# Designing a minibinder for a molybdopterin synthase subunit

The target is the molybdopterin synthase sulfur carrier subunit of Anopheles gambiae.

Target sequence: MSNTDSVRVKLLFFAKSRELAGVSGTDDFLVPHAEIKCSELLDLICNRYNLSIIRNNVILAHNEQYCADLSETIRIRNGDELAVIPPISGG

Starting binder, the first reference: MTERQRGMAILIEYVIEDVVSGKNSENARDFIKRLLRKMNPEERQIVLEEFPEYADELRELMREAQ

In silico complex, binder last:
Amino acid sequence: MSNTDSVRVKLLFFAKSRELAGVSGTDDFLVPHAEIKCSELLDLICNRYNLSIIRNNVILAHNEQYCADLSETIRIRNGDELAVIPPISGG
Amino acid sequence: MTERQRGMAILIEYVIEDVVSGKNSENARDFIKRLLRKMNPEERQIVLEEFPEYADELRELMREAQ
């Protein structure tokens, strides 16, 4: 766990996250570590794309897999896809 | 419904709005089609029953996902 192993990923923004980010996505977002906690990953994305006001409401998908537990660490590879999706309902 | 199935349904619920609104429909359609390709026929039927208000659009996306 001593090495920095950055990866380049695609981002997709839907609904409110797309509106706040001002773009529907990017093809080249740098993640500083290939093994990264979902909460840290959301923080990086939200800080970069002006999504801080919805940070506590958005969900993250990694290659179409919902990251339900934000304390979980996931392994990301170059070319993977991350989607930032705000919930529609308040539930 | 399993945790996996619930997760996929949540993603569909949140993304389908971009499909029906037309504001980002290409990316949203592609995303949902990739989800649907991961589903067996029983899971696809559960999705149709869970979201009756989007059933026509979901059926079209299921055909495209083949």

Every structure and every shift in binding described here comes from computation, not measurement.

## Candidate 1

Q: What happens when the binder changes glutamate 17 to glutamine and asparagine 27 to aspartate?

A: Predicted affinity increases slightly, and this becomes the reference. Binder Gln17 rests more fully against target Ile88, perhaps because a neutral side chain better suits that hydrophobic neighbour. Binder position 27 loses its hydrogen bond to target Ser24. Neither change can be credited alone.

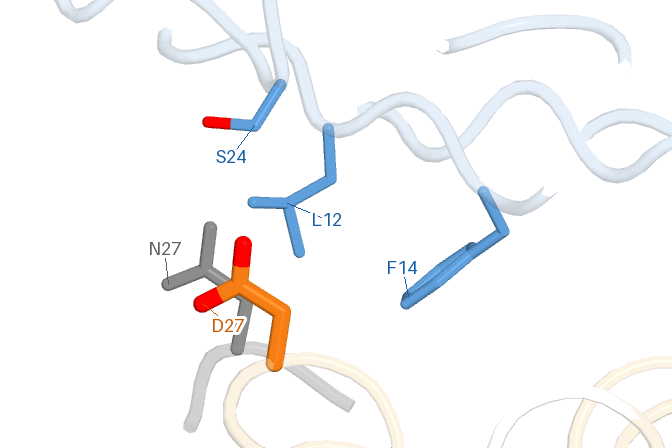
Asparagine 27 to aspartate beside target Leu12, Phe14 and Ser24, with the old side chain gray, the new orange and target residues blue. These views use one predicted model apiece and draw its polar contacts as dashes; a bond that most other predictions lack is treated as absent in the text.

## Candidate 2

Q: What about methionine 8 to tyrosine and leucine 11 to methionine, in the binder's first helix?

A: The predicted effect is about neutral, so the reference stays. Binder Met11 reaches target Ile85 and keeps Tyr66, but gives up Ala61, Glu64 and Gln65. Binder Tyr8 only grazes the target.

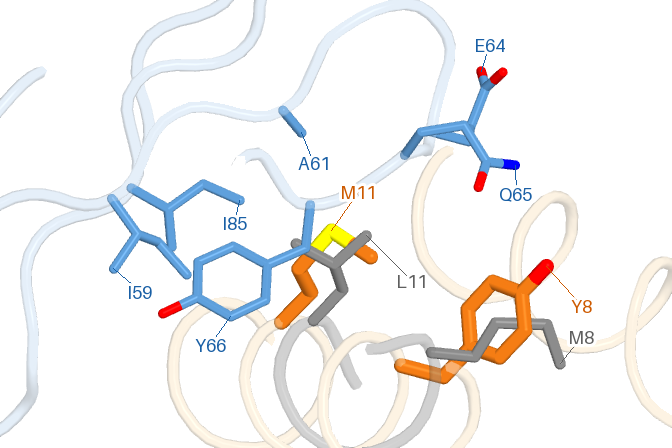
Leucine 11 to methionine and methionine 8 to tyrosine, with target Ala61, Glu64, Gln65, Tyr66 and Ile85.

## Candidate 3

Q: How does the binder fare with tyrosine 14 to aspartate, asparagine 24 to glycine and aspartate 27 to isoleucine?

A: It comes out roughly level in the prediction and is not kept. Without its ring, binder position 14 loses target Ile59, Pro86 and Pro87. Binder Ile27 settles against target Leu12, Phe14 and Ser24, so hydrophobic contact gained there may offset the loss.

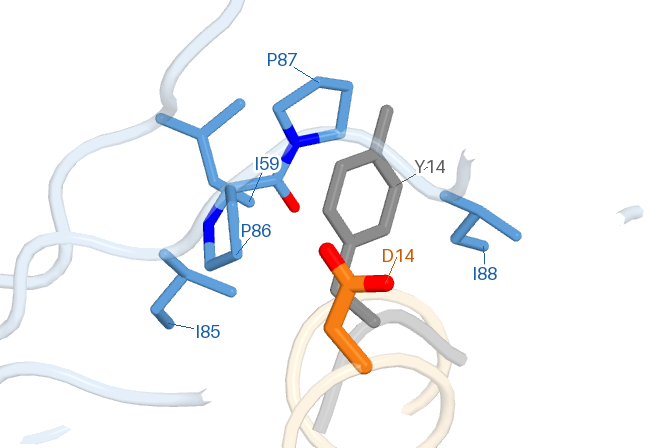
Tyrosine 14 to aspartate, with target Ile59 and Ile85 through Ile88.

## Candidate 4

Q: What follows from glutamate 13 to arginine, asparagine 24 to glycine and leucine 35 to isoleucine?

A: The modelled interaction gets much stronger, making this the reference. The contacts do not explain why: binder Arg13 and Gly24 barely reach target Ile88 and Arg18, respectively, while binder Ile35 meets target Glu64 just as leucine did. Altered charge or glycine's freedom in the loop might contribute.

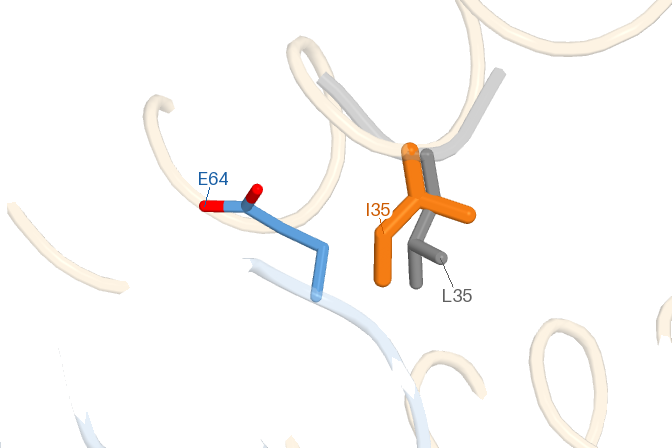
Leucine 35 to isoleucine, beside target Glu64.

## Candidate 5

Q: What if methionine 8 to tyrosine and leucine 11 to methionine return, alongside lysine 23 to glutamate?

A: Predicted affinity hardly moves, and the reference stands. Binder Met11 again trades target Ala61 and Gln65 for Ile85. Binder position 23 keeps its hydrogen bond to target Arg18 despite the charge reversal, as that bond uses the binder's backbone.

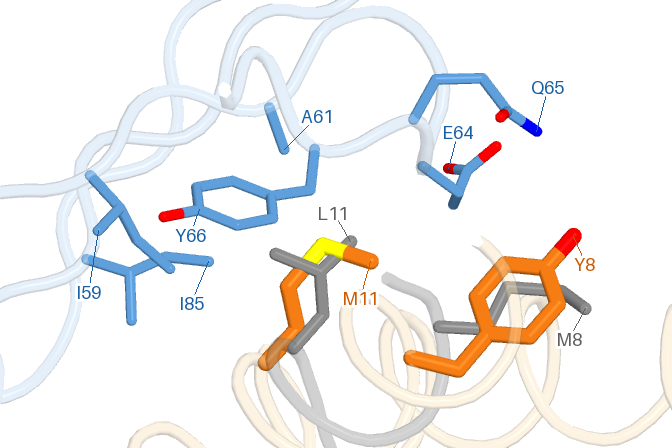
Leucine 11 to methionine and methionine 8 to tyrosine, near target Ala61, Glu64, Gln65, Tyr66 and Ile85.

## Candidate 6

Q: What do leucine 11 to tyrosine, tyrosine 14 to methionine and phenylalanine 31 to tyrosine do?

A: The predicted effect is strongly negative, and they are dropped. The binder cannot be placed reliably. In the reference, binder Leu11 lies against target Ala61 and Tyr66, and binder Phe31 against target Phe14, Ala83 and Ile85. Extra bulk and hydroxyl groups may fit poorly on this largely nonpolar surface.

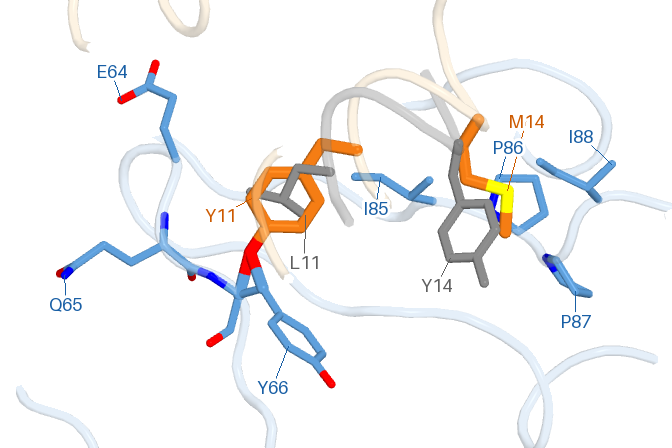
Leucine 11 to tyrosine and tyrosine 14 to methionine, with target Glu64 through Tyr66 and Ile85 through Ile88.

## Candidate 7

Q: And aspartate 18 to glutamine, phenylalanine 31 to histidine and lysine 38 to histidine?

A: This candidate comes out far behind in the prediction, with no trustworthy binding geometry. The reference has salt bridges from binder Asp18 to target Arg18 and from binder Lys38 to target Glu64. Removing those charges could explain the fall, as could a more polar ring at binder position 31.

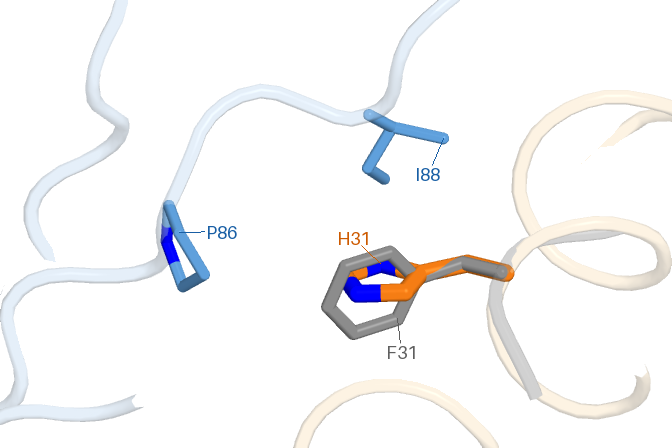
Phenylalanine 31 to histidine, with target Pro86 and Ile88 and the reference binder overlaid on the candidate's pose.

## Candidate 8

Q: How do phenylalanine 31 to tryptophan and arginine 34 to lysine play out in the second helix?

A: Predicted affinity decreases, so neither is kept. Binder Trp31 adds target Leu12, Ala61 and a hydrogen bond to Glu81, and binder Lys34 preserves the salt bridges to target Glu64 and Glu81. Elsewhere, binder Lys23 loses its bond to target Arg18. The larger ring may shift the binder, or lysine may replace arginine imperfectly.

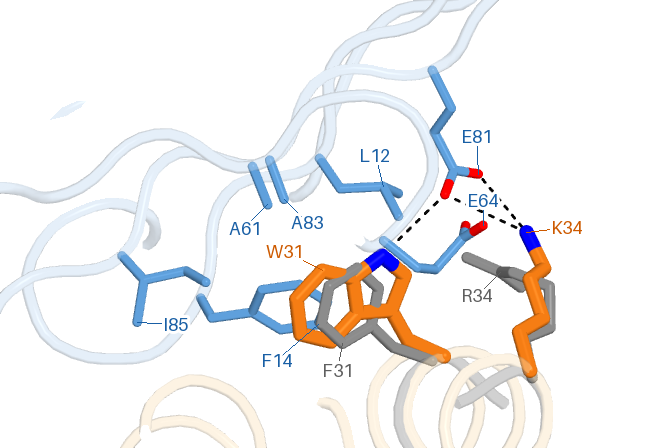
Phenylalanine 31 to tryptophan and arginine 34 to lysine, with target Leu12, Phe14, Ala61, Glu64 and Glu81.

## Candidate 9

Q: What comes of aspartate 18 to isoleucine, arginine 34 to valine and isoleucine 35 to tyrosine?

A: The set is predicted to be very harmful and is discarded. The new contacts are uncertain, but nonpolar side chains at binder positions 18 and 34 cannot form the former salt bridges to target Arg18, Glu64 and Glu81. Binder Tyr35 may also crowd target Glu64.

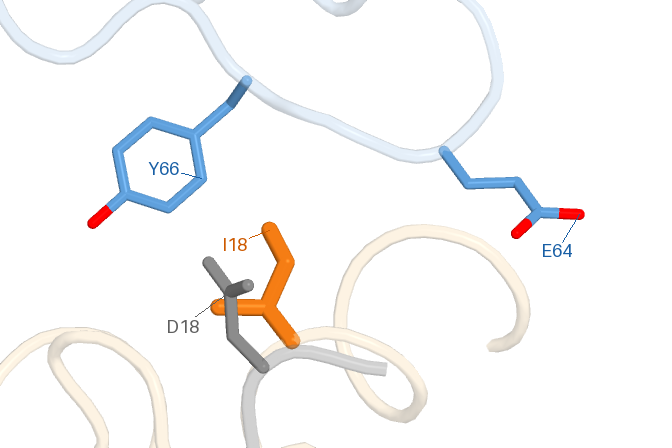
Aspartate 18 to isoleucine, with target Glu64 and Tyr66 and the reference binder overlaid on the candidate's pose.

## Candidate 10

Q: What about glutamine 5 to leucine, methionine 8 to tyrosine, lysine 23 to glutamate and serine 25 to alanine?

A: This candidate comes out ahead in the prediction and becomes the reference. Binder Tyr8 hydrogen-bonds to target Gln65, which it did not do alongside Met11, and binder Glu23 retains the backbone bond to target Arg18. Binder Leu5 and Ala25 make no lasting target contact, but both favor helices and might steady the fold.

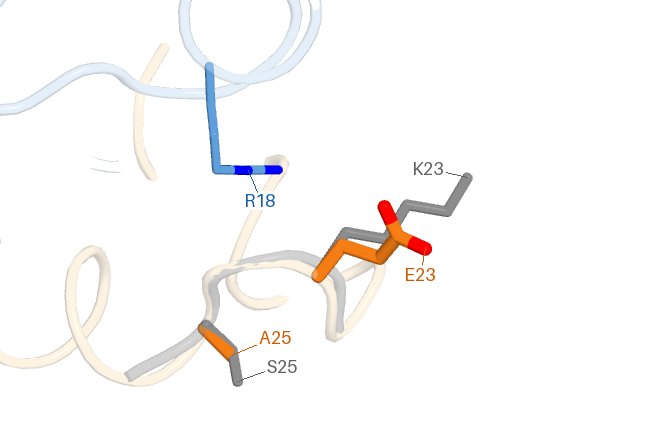
Lysine 23 to glutamate and serine 25 to alanine, with target Arg18.

## Candidate 11

Q: How does leucine 11 to methionine fare when paired with isoleucine 16 to methionine?

A: The pair is predicted to be harmless but no real help, and is not adopted. Binder Met11 gains target Gln65 and Ile85 while losing Ala61, apparently an even exchange. Binder position 16 stays out of the interface.

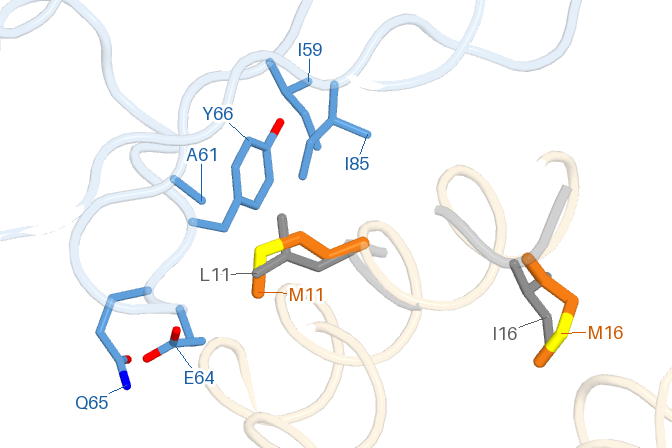
Leucine 11 to methionine and isoleucine 16 to methionine, with target Ala61, Gln65, Tyr66 and Ile85.

## Candidate 12

Q: What results from tyrosine 8 to leucine, leucine 11 to isoleucine, arginine 34 to histidine and lysine 38 to aspartate?

A: The modelled interaction gets much weaker, and the reference stays. No dependable pose emerges. Binder Arg34 and Lys38 both pair with target Glu64 in the reference, so a mostly neutral histidine and a negative aspartate plausibly turn attraction into repulsion. Leucine also lacks binder Tyr8's hydrogen-bonding hydroxyl.

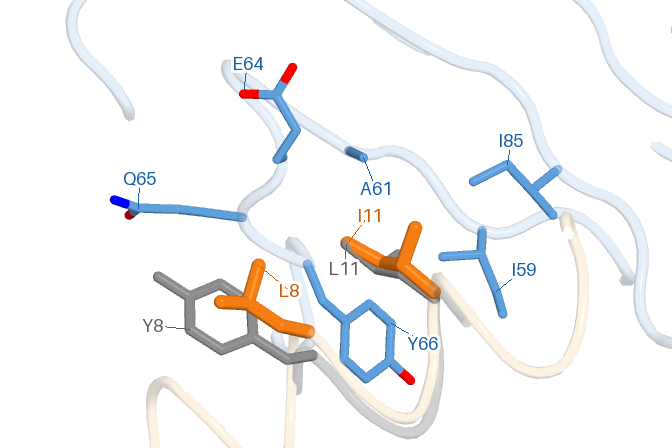
Leucine 11 to isoleucine and tyrosine 8 to leucine, with target Ala61, Glu64, Gln65 and Tyr66.

## Candidate 13

Q: Where do leucine 11 to valine, tyrosine 14 to leucine and arginine 34 to asparagine lead?

A: The predicted effect is negative, and none is retained. The shorter binder Val11 keeps only target Tyr66, while binder Leu14 exchanges target Ile88 for Ile59 and Ile85. Binder Asn34 hydrogen-bonds to target Glu64 but forms no salt bridges. Lost reach and lost charge may both matter.

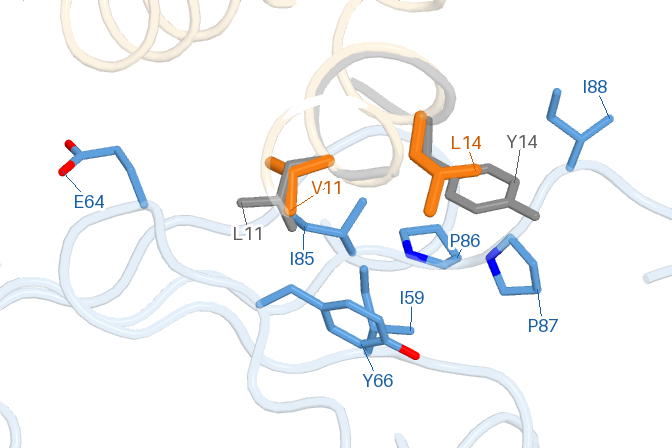
Tyrosine 14 to leucine and leucine 11 to valine, with target Ile59, Tyr66, Ile85, Pro87 and Ile88.

## Candidate 14

Q: What do threonine 2 to serine and glutamate 57 to aspartate do?

A: Predicted affinity is about the same, leaving the reference in place. Both changes are conservative, and neither binder position, in the opening loop or the fourth helix, engages the target before or after.

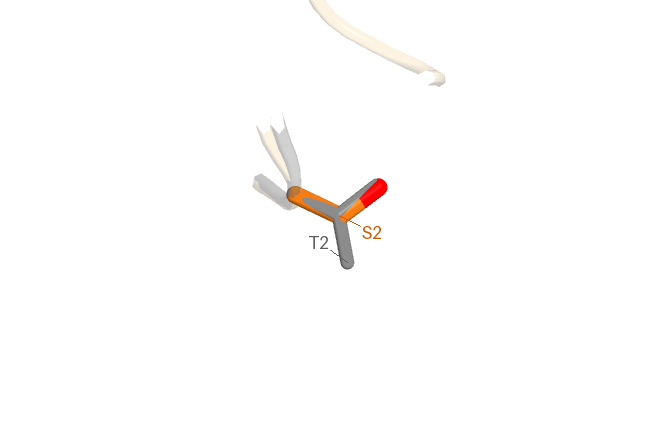
Threonine 2 to serine, with no target residue near enough to draw.

## Candidate 15

Q: What if tyrosine 8 to methionine, glutamine 17 to glutamate and glutamate 23 to lysine restore those starting residues?

A: The prediction is roughly a tie, so the reference holds. Binder position 8 loses its hydrogen bond to target Gln65, while binder Asp27 gains one to target Ser24. Binder Tyr8 thus seems dispensable, hinting that Leu5 or Ala25 contributes to candidate 10's gain.

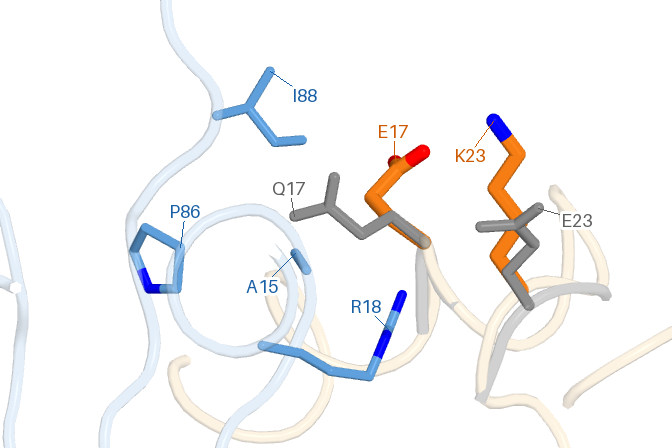
Glutamine 17 to glutamate and glutamate 23 to lysine, with target Ala15, Arg18, Pro86 and Ile88.

## Candidate 16

Q: How does the binder respond to tyrosine 14 to isoleucine, aspartate 18 to isoleucine and phenylalanine 31 to arginine?

A: Predicted affinity decreases sharply, and the candidate is set aside. Its placement is unreliable, but mismatched chemistry is a likely cause: binder position 18 loses the charge that pairs with target Arg18, while binder position 31 gains one where it faced hydrophobic target Phe14 and Ile85.

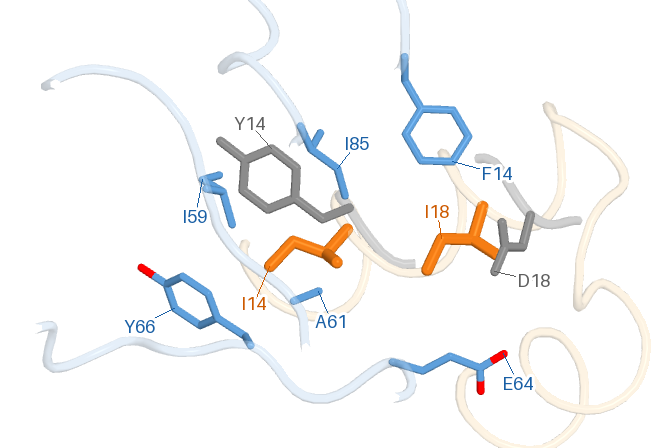
Tyrosine 14 to isoleucine and aspartate 18 to isoleucine, with target Phe14, Ile59, Tyr66 and Ile85 and the reference binder overlaid on the candidate's pose.

## Candidate 17

Q: What happens with arginine 6 to glutamate, isoleucine 10 to glutamate, tyrosine 14 to aspartate and aspartate 18 to histidine?

A: The modelled interaction gets far weaker, and the changes are dropped. Binder Glu10 only brushes target Tyr66, and binder Asp14 leaves target Pro87 and Ile88. Binder His18 and Glu23 abandon target Arg18, hydrogen-bonding to target Pro86 and Ser89, respectively. These bonds apparently cannot make up for the lost salt bridge and hydrophobic contact.

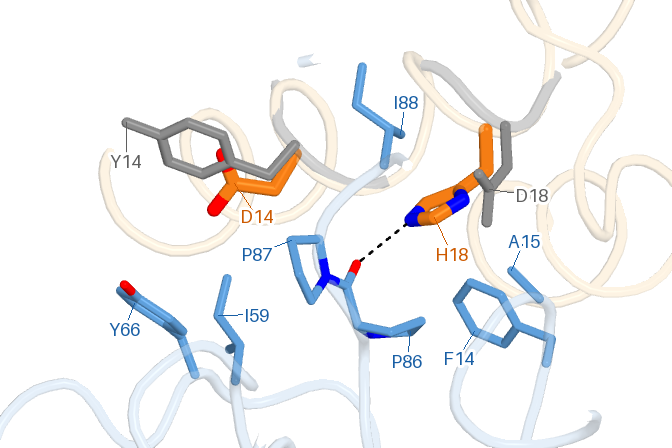
Aspartate 18 to histidine and tyrosine 14 to aspartate, with target Phe14, Ile59, Pro86 and Ile88 and the reference binder overlaid on the candidate's pose.

## What this target wants

The best design is candidate 10, which also carries the changes from candidates 1 and 4. It comes out far ahead of the start in the prediction, with a confidently modelled interface.

Final sequence: MTERLRGYAILIRYVIQDVVSGEGAEDARDFIKRILRKMNPEERQIVLEEFPEYADELRELMREAQ

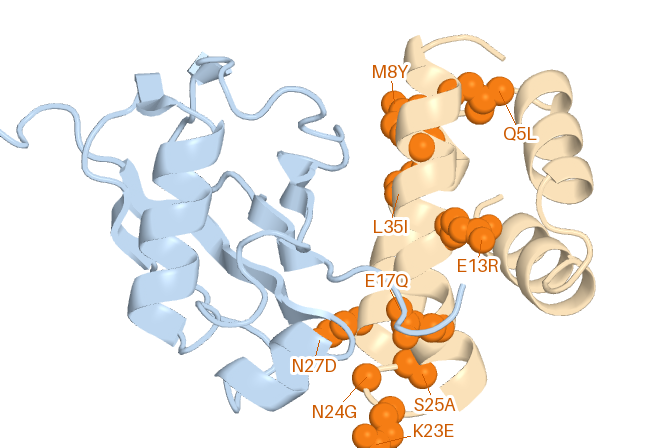
The whole final complex, with the target pale blue, the binder pale orange and side chains that differ from the start as orange spheres.

The predictions favor a hydrophobic centre flanked by matched charges, though grouped changes make each position's role an inference. Binder Phe31, supported by Val15 and Ala28, covers the patch around target Phe14 and Ile85. Binder Ile10 and Leu11 cover target Tyr66, with methionine an acceptable alternative at position 11. Binder Tyr14 lies on target Pro87 and Ile88, although one combination tolerates aspartate there.

Around this centre, they favor acidic binder Asp18 opposite target Arg18 and the Ala15 backbone. They also favor basic binder Arg34 and Lys38 opposite target Glu64, with the arginine reaching target Glu81 as well.

They disfavor combinations that remove those charges or make binder position 31 larger or more polar, even when contacts are added. Every predicted gain leaves the central residues and salt bridges in place and changes the positions around them.